Designing a minibinder for a strand edge and an oily helix

How does a small protein grip an exposed strand, which needs backbone hydrogen bonds, while also covering an oily helix beside it? That was the problem posed by this site on an SRPBCC family protein from the Terrabacteria group. All structures and binding outcomes here came from prediction, and none was measured.

Target sequence: MAYSALYTVTVRVPQPKLFDYVADVSRHGEWGSADDKMKATAEKPGAPAVGARYKAEGILNGKLNASTVTITALDSPKRFAFDAEDANSVFHHEFIFSPSDGATRVERHVSMTRGPFYFPLVLAIFKGTVQKNYSGAMENLKAKMESGPSS

Starting minibinder, 90 residues: DKNKFELDDEVLSWTEEEARAFAKELVKAIKKDPEKFVPELKKPMRGFPKLGEALDEFILSDDPEAEEKFVQQLEEEFFKALKEEREERR

This is the structural model for those sequences.
Amino acid sequence: MAYSALYTVTVRVPQPKLFDYVADVSRHGEWGSADDKMKATAEKPGAPAVGARYKAEGILNGKLNASTVTITALDSPKRFAFDAEDANSVFHHEFIFSPSDGATRVERHVSMTRGPFYFPLVLAIFKGTVQKNYSGAMENLKAKMESGPSS
Amino acid sequence: DKNKFELDDEVLSWTEEEARAFAKELVKAIKKDPEKFVPELKKPMRGFPKLGEALDEFILSDDPEAEEKFVQQLEEEFFKALKEEREERR
Repeated sequence: MAYSALYTVTVRVPQPKLFDYVADVSRHGEWGSADDKMKATAEKPGAPAVGARYKAEGILNGKLNASTVTITALDSPKRFAFDAEDANSVFHHEFIFSPSDGATRVERHVSMTRGPFYFPLVLAIFKGTVQKNYSGAMENLKAKMESGPSS
Repeated sequence: DKNKFELDDEVLSWTEEEARAFAKELVKAIKKDPEKFVPELKKPMRGFPKLGEALDEFILSDDPEAEEKFVQQLEEEFFKALKEEREERR
């Protein structure tokens, strides 16, 4: 494992509500990217389940980019995990939910489980950008959930 | 307050020779598909003006000297990042 990171926020909503929103991969485009539009579409209709796959597509600098998201754990309301895979790499994402003084603490653990040998060089150089992008996504999640039923 | 970023100890142990070899692999990847890689790299390179300039020169020419300059800038920024990571671990 060449890289690992942890991003934490506390969100003022009930834990099951936050879990259900985060586990719905089809809604990740609403919060999961600070700079790029992303759309995740289930390969088969149905509720989230371990092994469910989603095609995540985004427009980046005018080009369509795609990856496959596969749910690897769905232990409601405590733990949700998925792998995001493109042609060259796999990133594992794990969300751990716990109570925090009437709110919910969520930890997002990110690691690269497979990738090009040179990729750790890229991650090291651009550490600040990588951290900003994930921290921004977690802050978007917090803002989205705390702004009411829908914003 | 628990945001962390950790490189594997193996990456932290890369020698200059290893880092150069991996920088050259990145260069090969960019050459194979510049339309995929260049836009992804230019965004974060806004904070790295010498590295961004070297990428631009590398992309605009088939000059081995421009390629070598880009490799050297990748190495320089990598070891700068390792130094910062080691200081954070203390």

The binder's K4, E6 and D8 paired backbone to backbone with the target's L6, S4 and A2. Binder F5 lay between that strand and the target helix, while the binder's helices covered the stretch from target F117 to T129. Each mutant was compared with the template, meaning the best design so far, and every substitution was on the binder.

The first mutant was F22T+E25G, in helix 2, where F22 lay against target F117 and Y118 and E25 against Y118. It ranked higher and became the template. T22 kept both aromatic partners and added target L121, while G25 hardly reached the target. Smaller residues may have let the helices settle together, though neither substitution was tested alone.

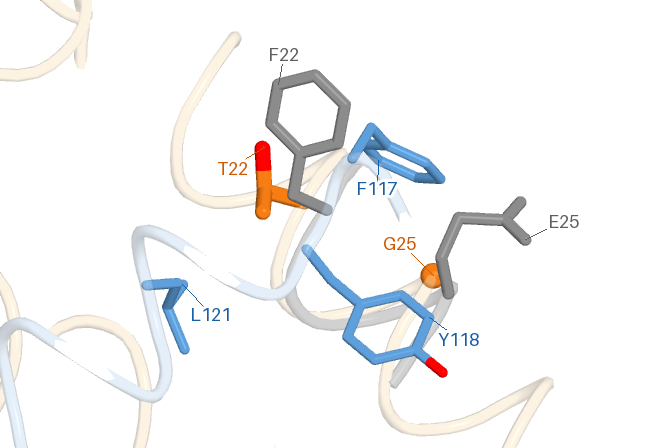
F22T+E25G beside target F117, Y118 and L121, with old side chains gray, new ones orange and target residues blue. The close-ups each come from a single predicted structure, whose polar contacts are dashed; the discussion ignores those that don't recur across predictions.

K36R+E88Q changed a helix 3 lysine that grazed target N88 and a helix 5 glutamate salt-bridged to target K127. The pair was predicted to be neutral and was not kept. R36 stayed peripheral, and Q88 hydrogen-bonded to K127, suggesting that an uncharged partner could stand in for the acid.

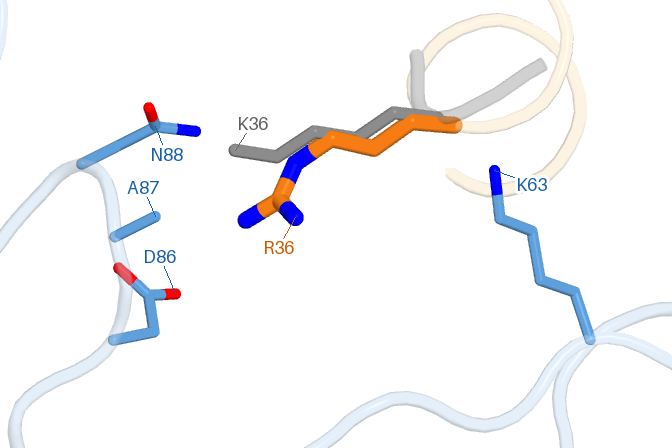
K36R near target K63, A87 and N88.

In D8V+A19I+A29W, loop residue D8 had touched target M1 and A2, while in helix 2, A19 had skimmed target L121 and A29 had rested on target Y118. Computed binding went down sharply, and no reliable binding position emerged. Tryptophan may have been too large for an alanine's space, but no contacts were available to check this.

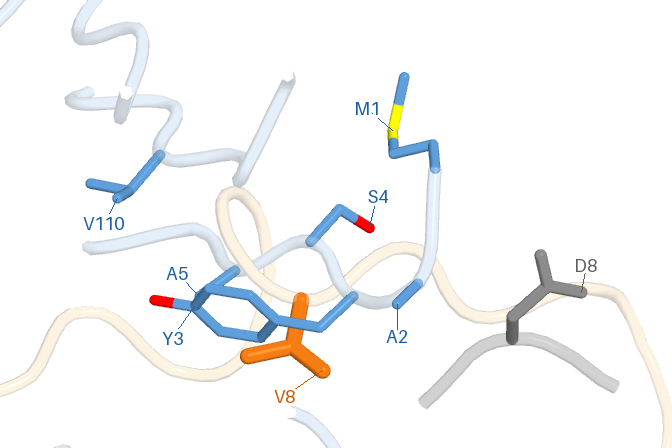
D8V laid onto the template's pose, near target M1, A2 and Y3.

Next came F5W+E40K+L51I. F5 sat among target Y3, L123, K127 and Q131, E40 in helix 3 had no lasting partner, and L51 in helix 4 touched target F126. The mutant ranked lower. W5 added target A124 and K40 reached target L60, but I51 left F126. Uncovering that ring, or crowding position 5, may have outweighed the gains.

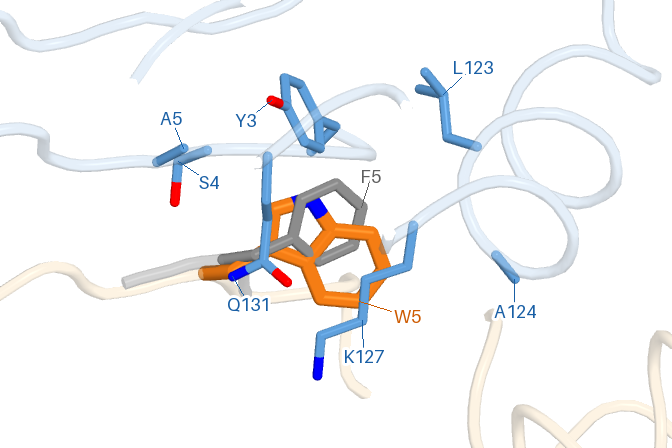
F5W among target Y3, L123, A124, K127 and Q131.

A19V+G25A+L74F enlarged residues that only brushed the target: A19 at L121, G25 at F117 and Y118, and helix 5's L74 at L121 and I125. It was predicted to be strongly deleterious. A25 now met target F117 and F74 pressed on target L121, V122 and I125, but binder A81 lost target A124. The extra bulk perhaps wedged the helices out of their preferred fit.

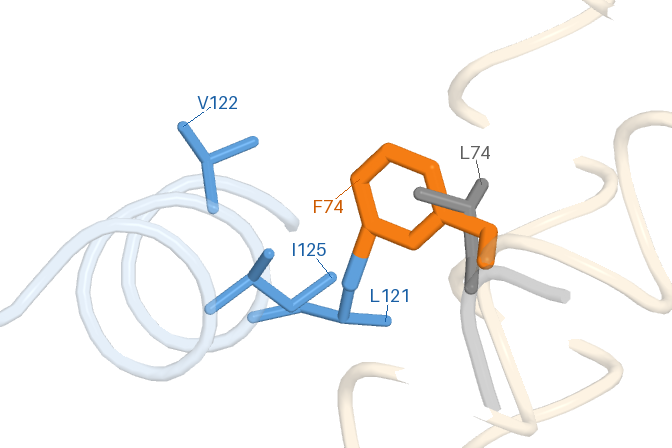
L74F with target L121, V122 and I125.

A23M+L26V altered helix 2, where A23 skimmed target L121 and L26 lay on target Y118 and V122. Computed binding went down. M23 engaged L121, but V26 lost V122, and backbone pairing with target S4 and A2 disappeared. Since that pairing involved a different part of the binder, the whole molecule had probably shifted.

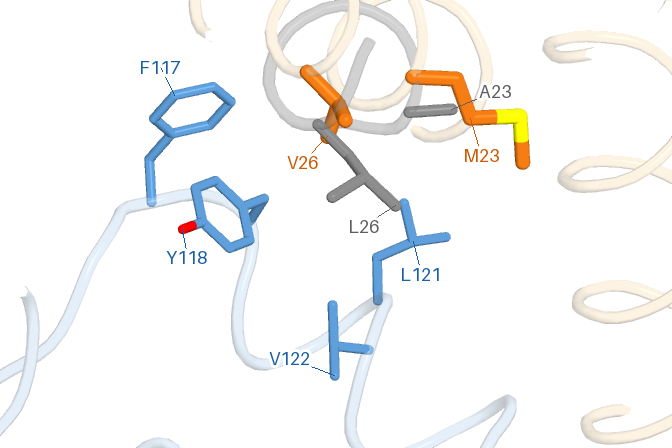
A23M+L26V facing target Y118, L121 and V122.

F48N+L51I replaced a loop phenylalanine covering target I125 and F126, along with the neighbouring leucine on F126. It was predicted to impair binding. N48 kept only F126, I51 touched both, and helix 2 lost some hold on target Y118 and V122. A short, polar asparagine was probably a poor cover for this greasy patch, although L51I had now appeared in two losing mutants.

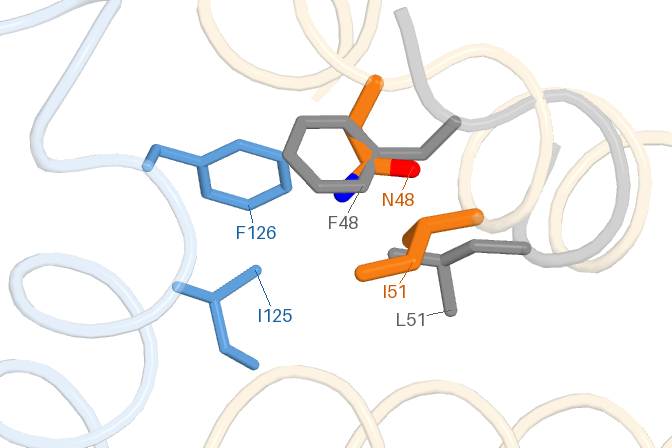
F48N+L51I over target I125 and F126.

In K4E+A23V, the strand lysine had both paired with and leaned on target L6, and A23 had lain just within reach of target L121. This mutant ranked lower. E4 kept the backbone bond without the packing, V23 pressed on L121, and strand pairing was gained at target T8 but lost at A2. Either the lost lysine packing or the bulk at 23 could have been responsible.

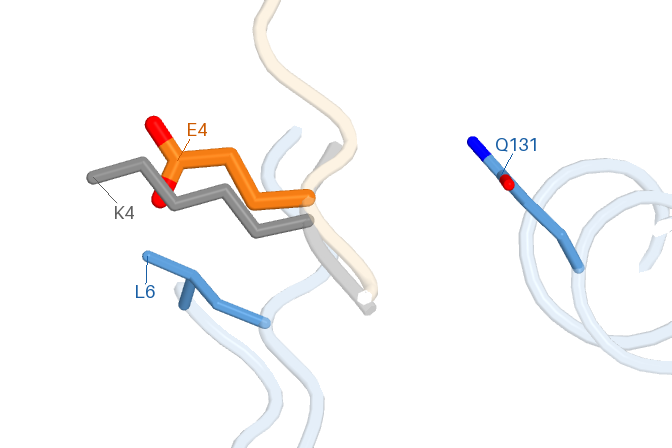
K4E near target L6 and Q131.

F5Y+D8S+G25A changed the ring between target Y3 and K127, the aspartate on target M1 and A2, and the glycine near target F117. It was predicted to be deleterious. Y5 hydrogen-bonded to the backbone of target L123, S8 kept A2, and A25 met F117, while binder W14 lost target P120. Burying a hydroxyl means stripping away its water, a cost the new bond may not have repaid.

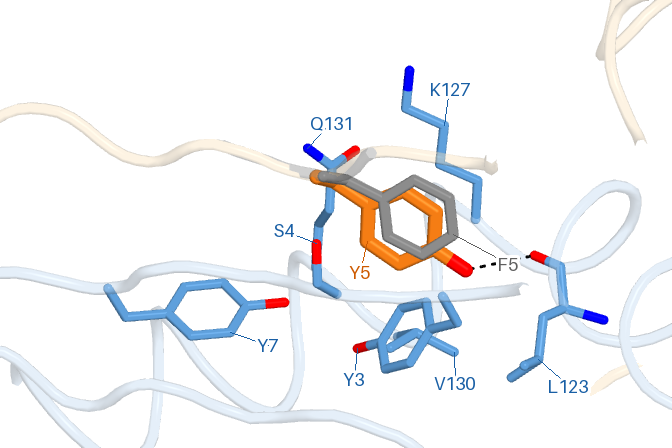
F5Y among target Y3, L123, K127, V130 and Q131.

L41I+F48K involved a helix 3 leucine at the edge of target F126 and the phenylalanine on target I125 and F126. Computed binding stayed about level, and the template stood. I41 remained marginal, and K48 touched both of the ring's partners. Lysine's long hydrocarbon stem could plausibly supply cover that asparagine could not.

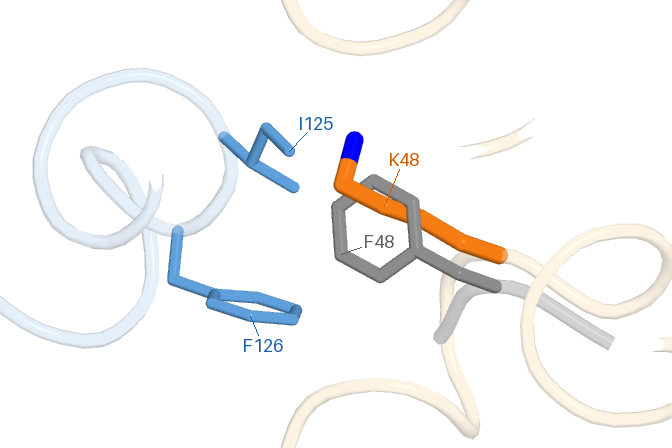
F48K over target I125 and F126.

L7F+A23W put aromatic rings in place of a strand leucine touching target A124 and the alanine near target L121. It ranked far lower, and the complex could not be placed with confidence. Overcrowding seemed likely, in keeping with the earlier mutants that had enlarged position 23.

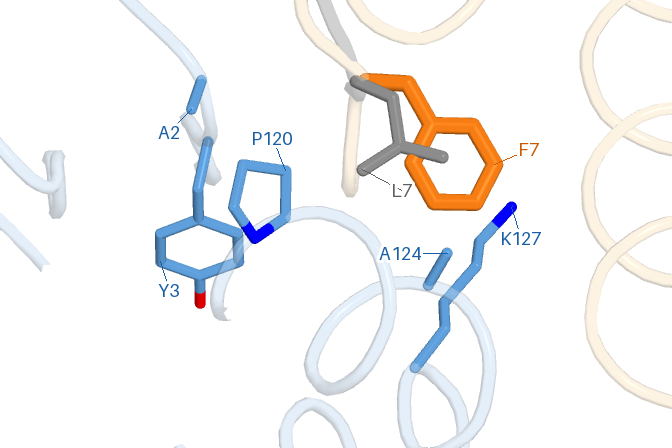
L7F laid onto the template's pose, near target Y3, P120 and A124.

T22I+E85K changed the threonine on target F117, Y118 and L121 and reversed a helix 5 charge paired with target K127. It was predicted to be neutral and was set aside. I22 kept the same partners, whereas the salt bridges from binder positions 85 and 88 both vanished. Those exposed ion pairs apparently contributed little, unless isoleucine made up for them.

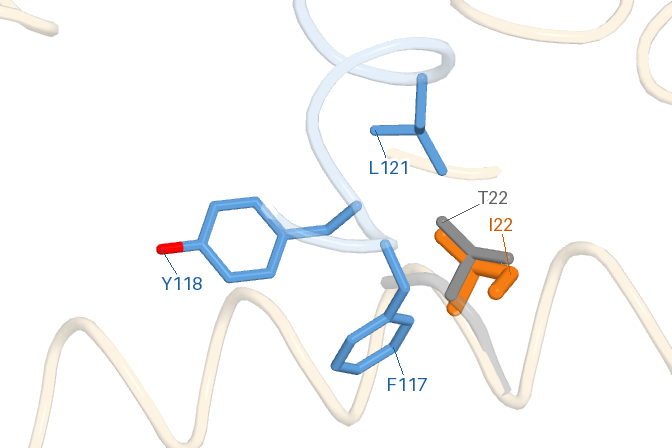
T22I against target F117, Y118 and L121.

In D8S+L26F+E85L, D8 had touched target M1 and A2, L26 had covered target Y118 and V122, and E85 had paired with target K127. Computed binding went up greatly, and this became the template. S8 retained the backbone bond to A2, F26 kept leucine's partners, and L85 lay along K127. Elsewhere, binder L7 moved from target A124 to Y3, and binder F5 picked up A124. A broader ring on the helix and a nonpolar partner for lysine's stem may both have helped, but the credit could not be divided.

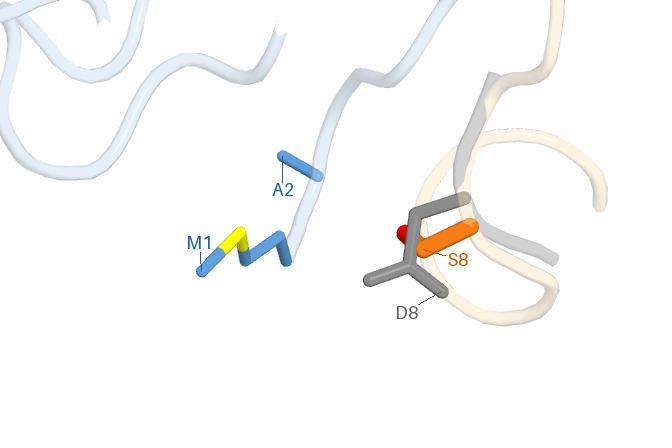
D8S beside target M1 and A2.

M45L+G47D lay in helix 3, where M45 touched target F126 and G47 had no regular partner. It ranked level with the new template and was not retained. L45 held F126, binder L51 lost it, and D47 only grazed target T129. Leucine seemed an adequate hydrophobic replacement for methionine.

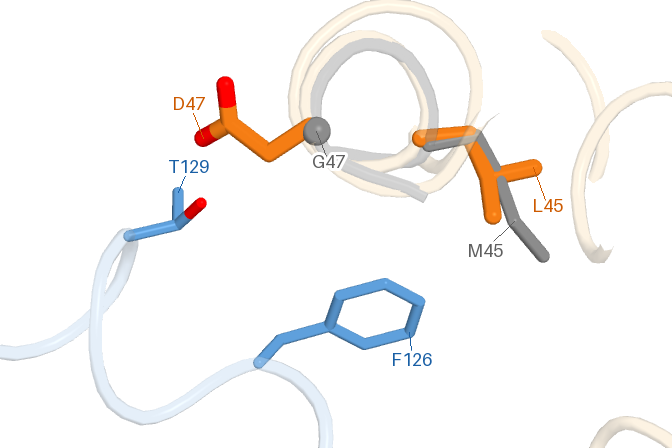
M45L+G47D near target F126 and T129.

F37Y+E40Y, in the same helix, changed a ring brushing target Y118 and a glutamate that now rested on target L60. It was predicted to be neutral, leaving the template unchanged. Y37 hydrogen-bonded to target N88 and Y118, and Y40 to target N65. Such bonds at the rim may simply have replaced bonds to water.

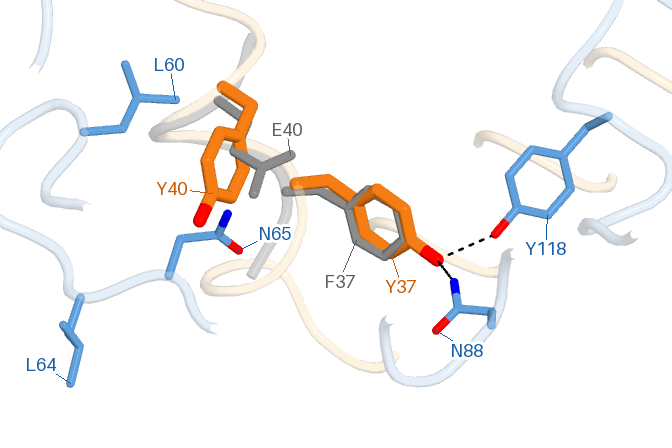
F37Y+E40Y with target L60, N65, N88 and Y118.

E6S+A23L+A81M altered the strand residue paired with target S4, the alanine near target L121, and a helix 5 alanine on target A124. It was predicted to impair binding severely. S6 kept its pairing, L23 met L121 and M81 extended to target K127, but binder W14 and A29 lost target P120 and Y118, respectively. The larger side chains probably propped the surfaces apart.

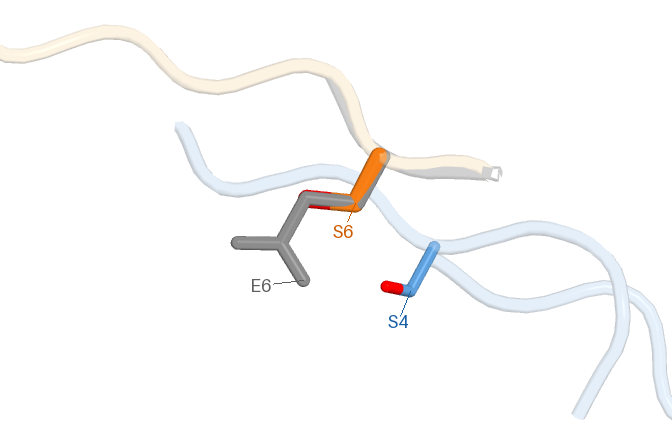
E6S opposite target S4.

K4I+K43Y removed the lysine on target L6 and a helix 3 lysine salt-bridged to target D35. Computed binding hardly moved, and the template stayed. I4 preserved both pairing and packing with L6, which glutamate had not, while Y43 made no lasting contact. Again a salt bridge appeared dispensable.

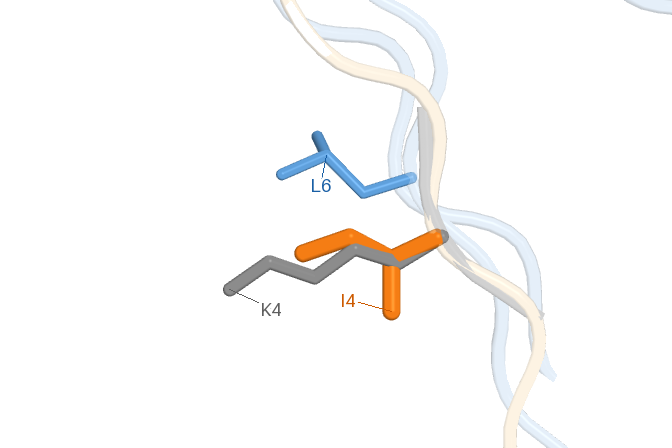
K4I opposite target L6.

S8W+T22D+L41T replaced the serine on target A2, the threonine on target F117, Y118 and L121, and a leucine by now settled on target F126. The mutant ranked far lower, with no dependable model of the complex. A charge against the hydrophobic patch was a plausible cause, as were bulk at 8 and polarity at 41.

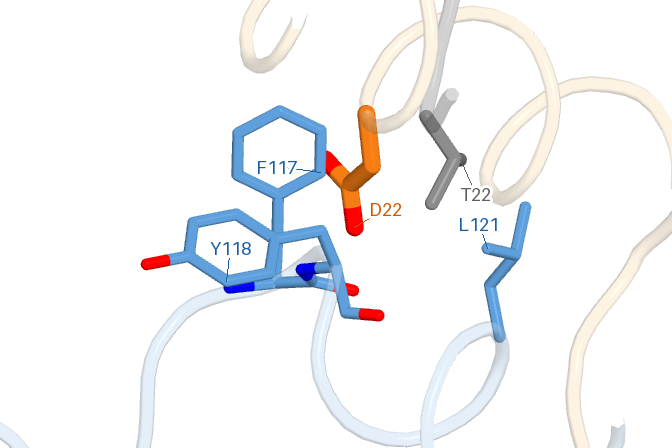
T22D laid onto the template's pose, beside target F117, Y118 and L121.

The best design overall therefore carried D8S+F22T+E25G+L26F+E85L. It ranked far higher than the start, with a confidently predicted interface.

Final sequence: DKNKFELSDEVLSWTEEEARATAKGFVKAIKKDPEKFVPELKKPMRGFPKLGEALDEFILSDDPEAEEKFVQQLEEEFFKALKELREERR

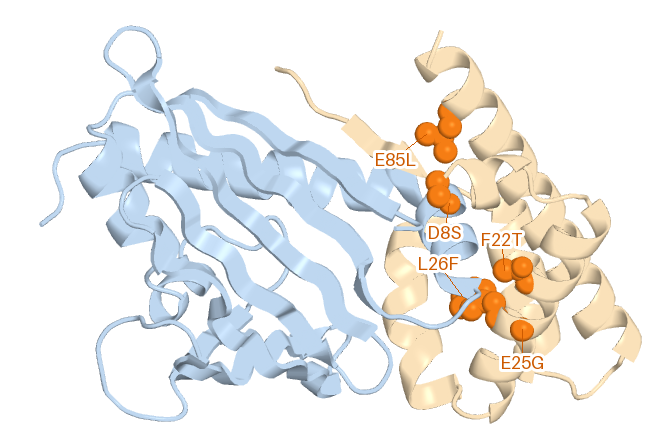
The final complex, with the target pale blue, the binder pale orange and side chains that differ from the start as orange spheres.

What, then, did this target want? The predictions favored backbone pairing through binder positions 4, 6 and 8, with phenylalanine at 5 and a side chain at 4 able to lie on target L6. Against target F117 to V122, they favored threonine or isoleucine at 22, glycine at 25 and phenylalanine at 26. Target I125 and F126 were best covered by hydrocarbon from binder positions 41, 44, 45, 48, 51 and 78, and the best design set leucine at 85 against target K127. Exposed salt bridges and extra hydrogen bonds at the rim seemed to matter little.

The predictions disfavored mutants that enlarged the small binder residues at 19, 23, 25, 29 or 81, put valine or tryptophan at 8, or brought aspartate to 22 or asparagine to 48. Because substitutions always came in groups, these remained inferences, but the pattern recurred: a new contact was of little use when it came at the expense of the existing fit.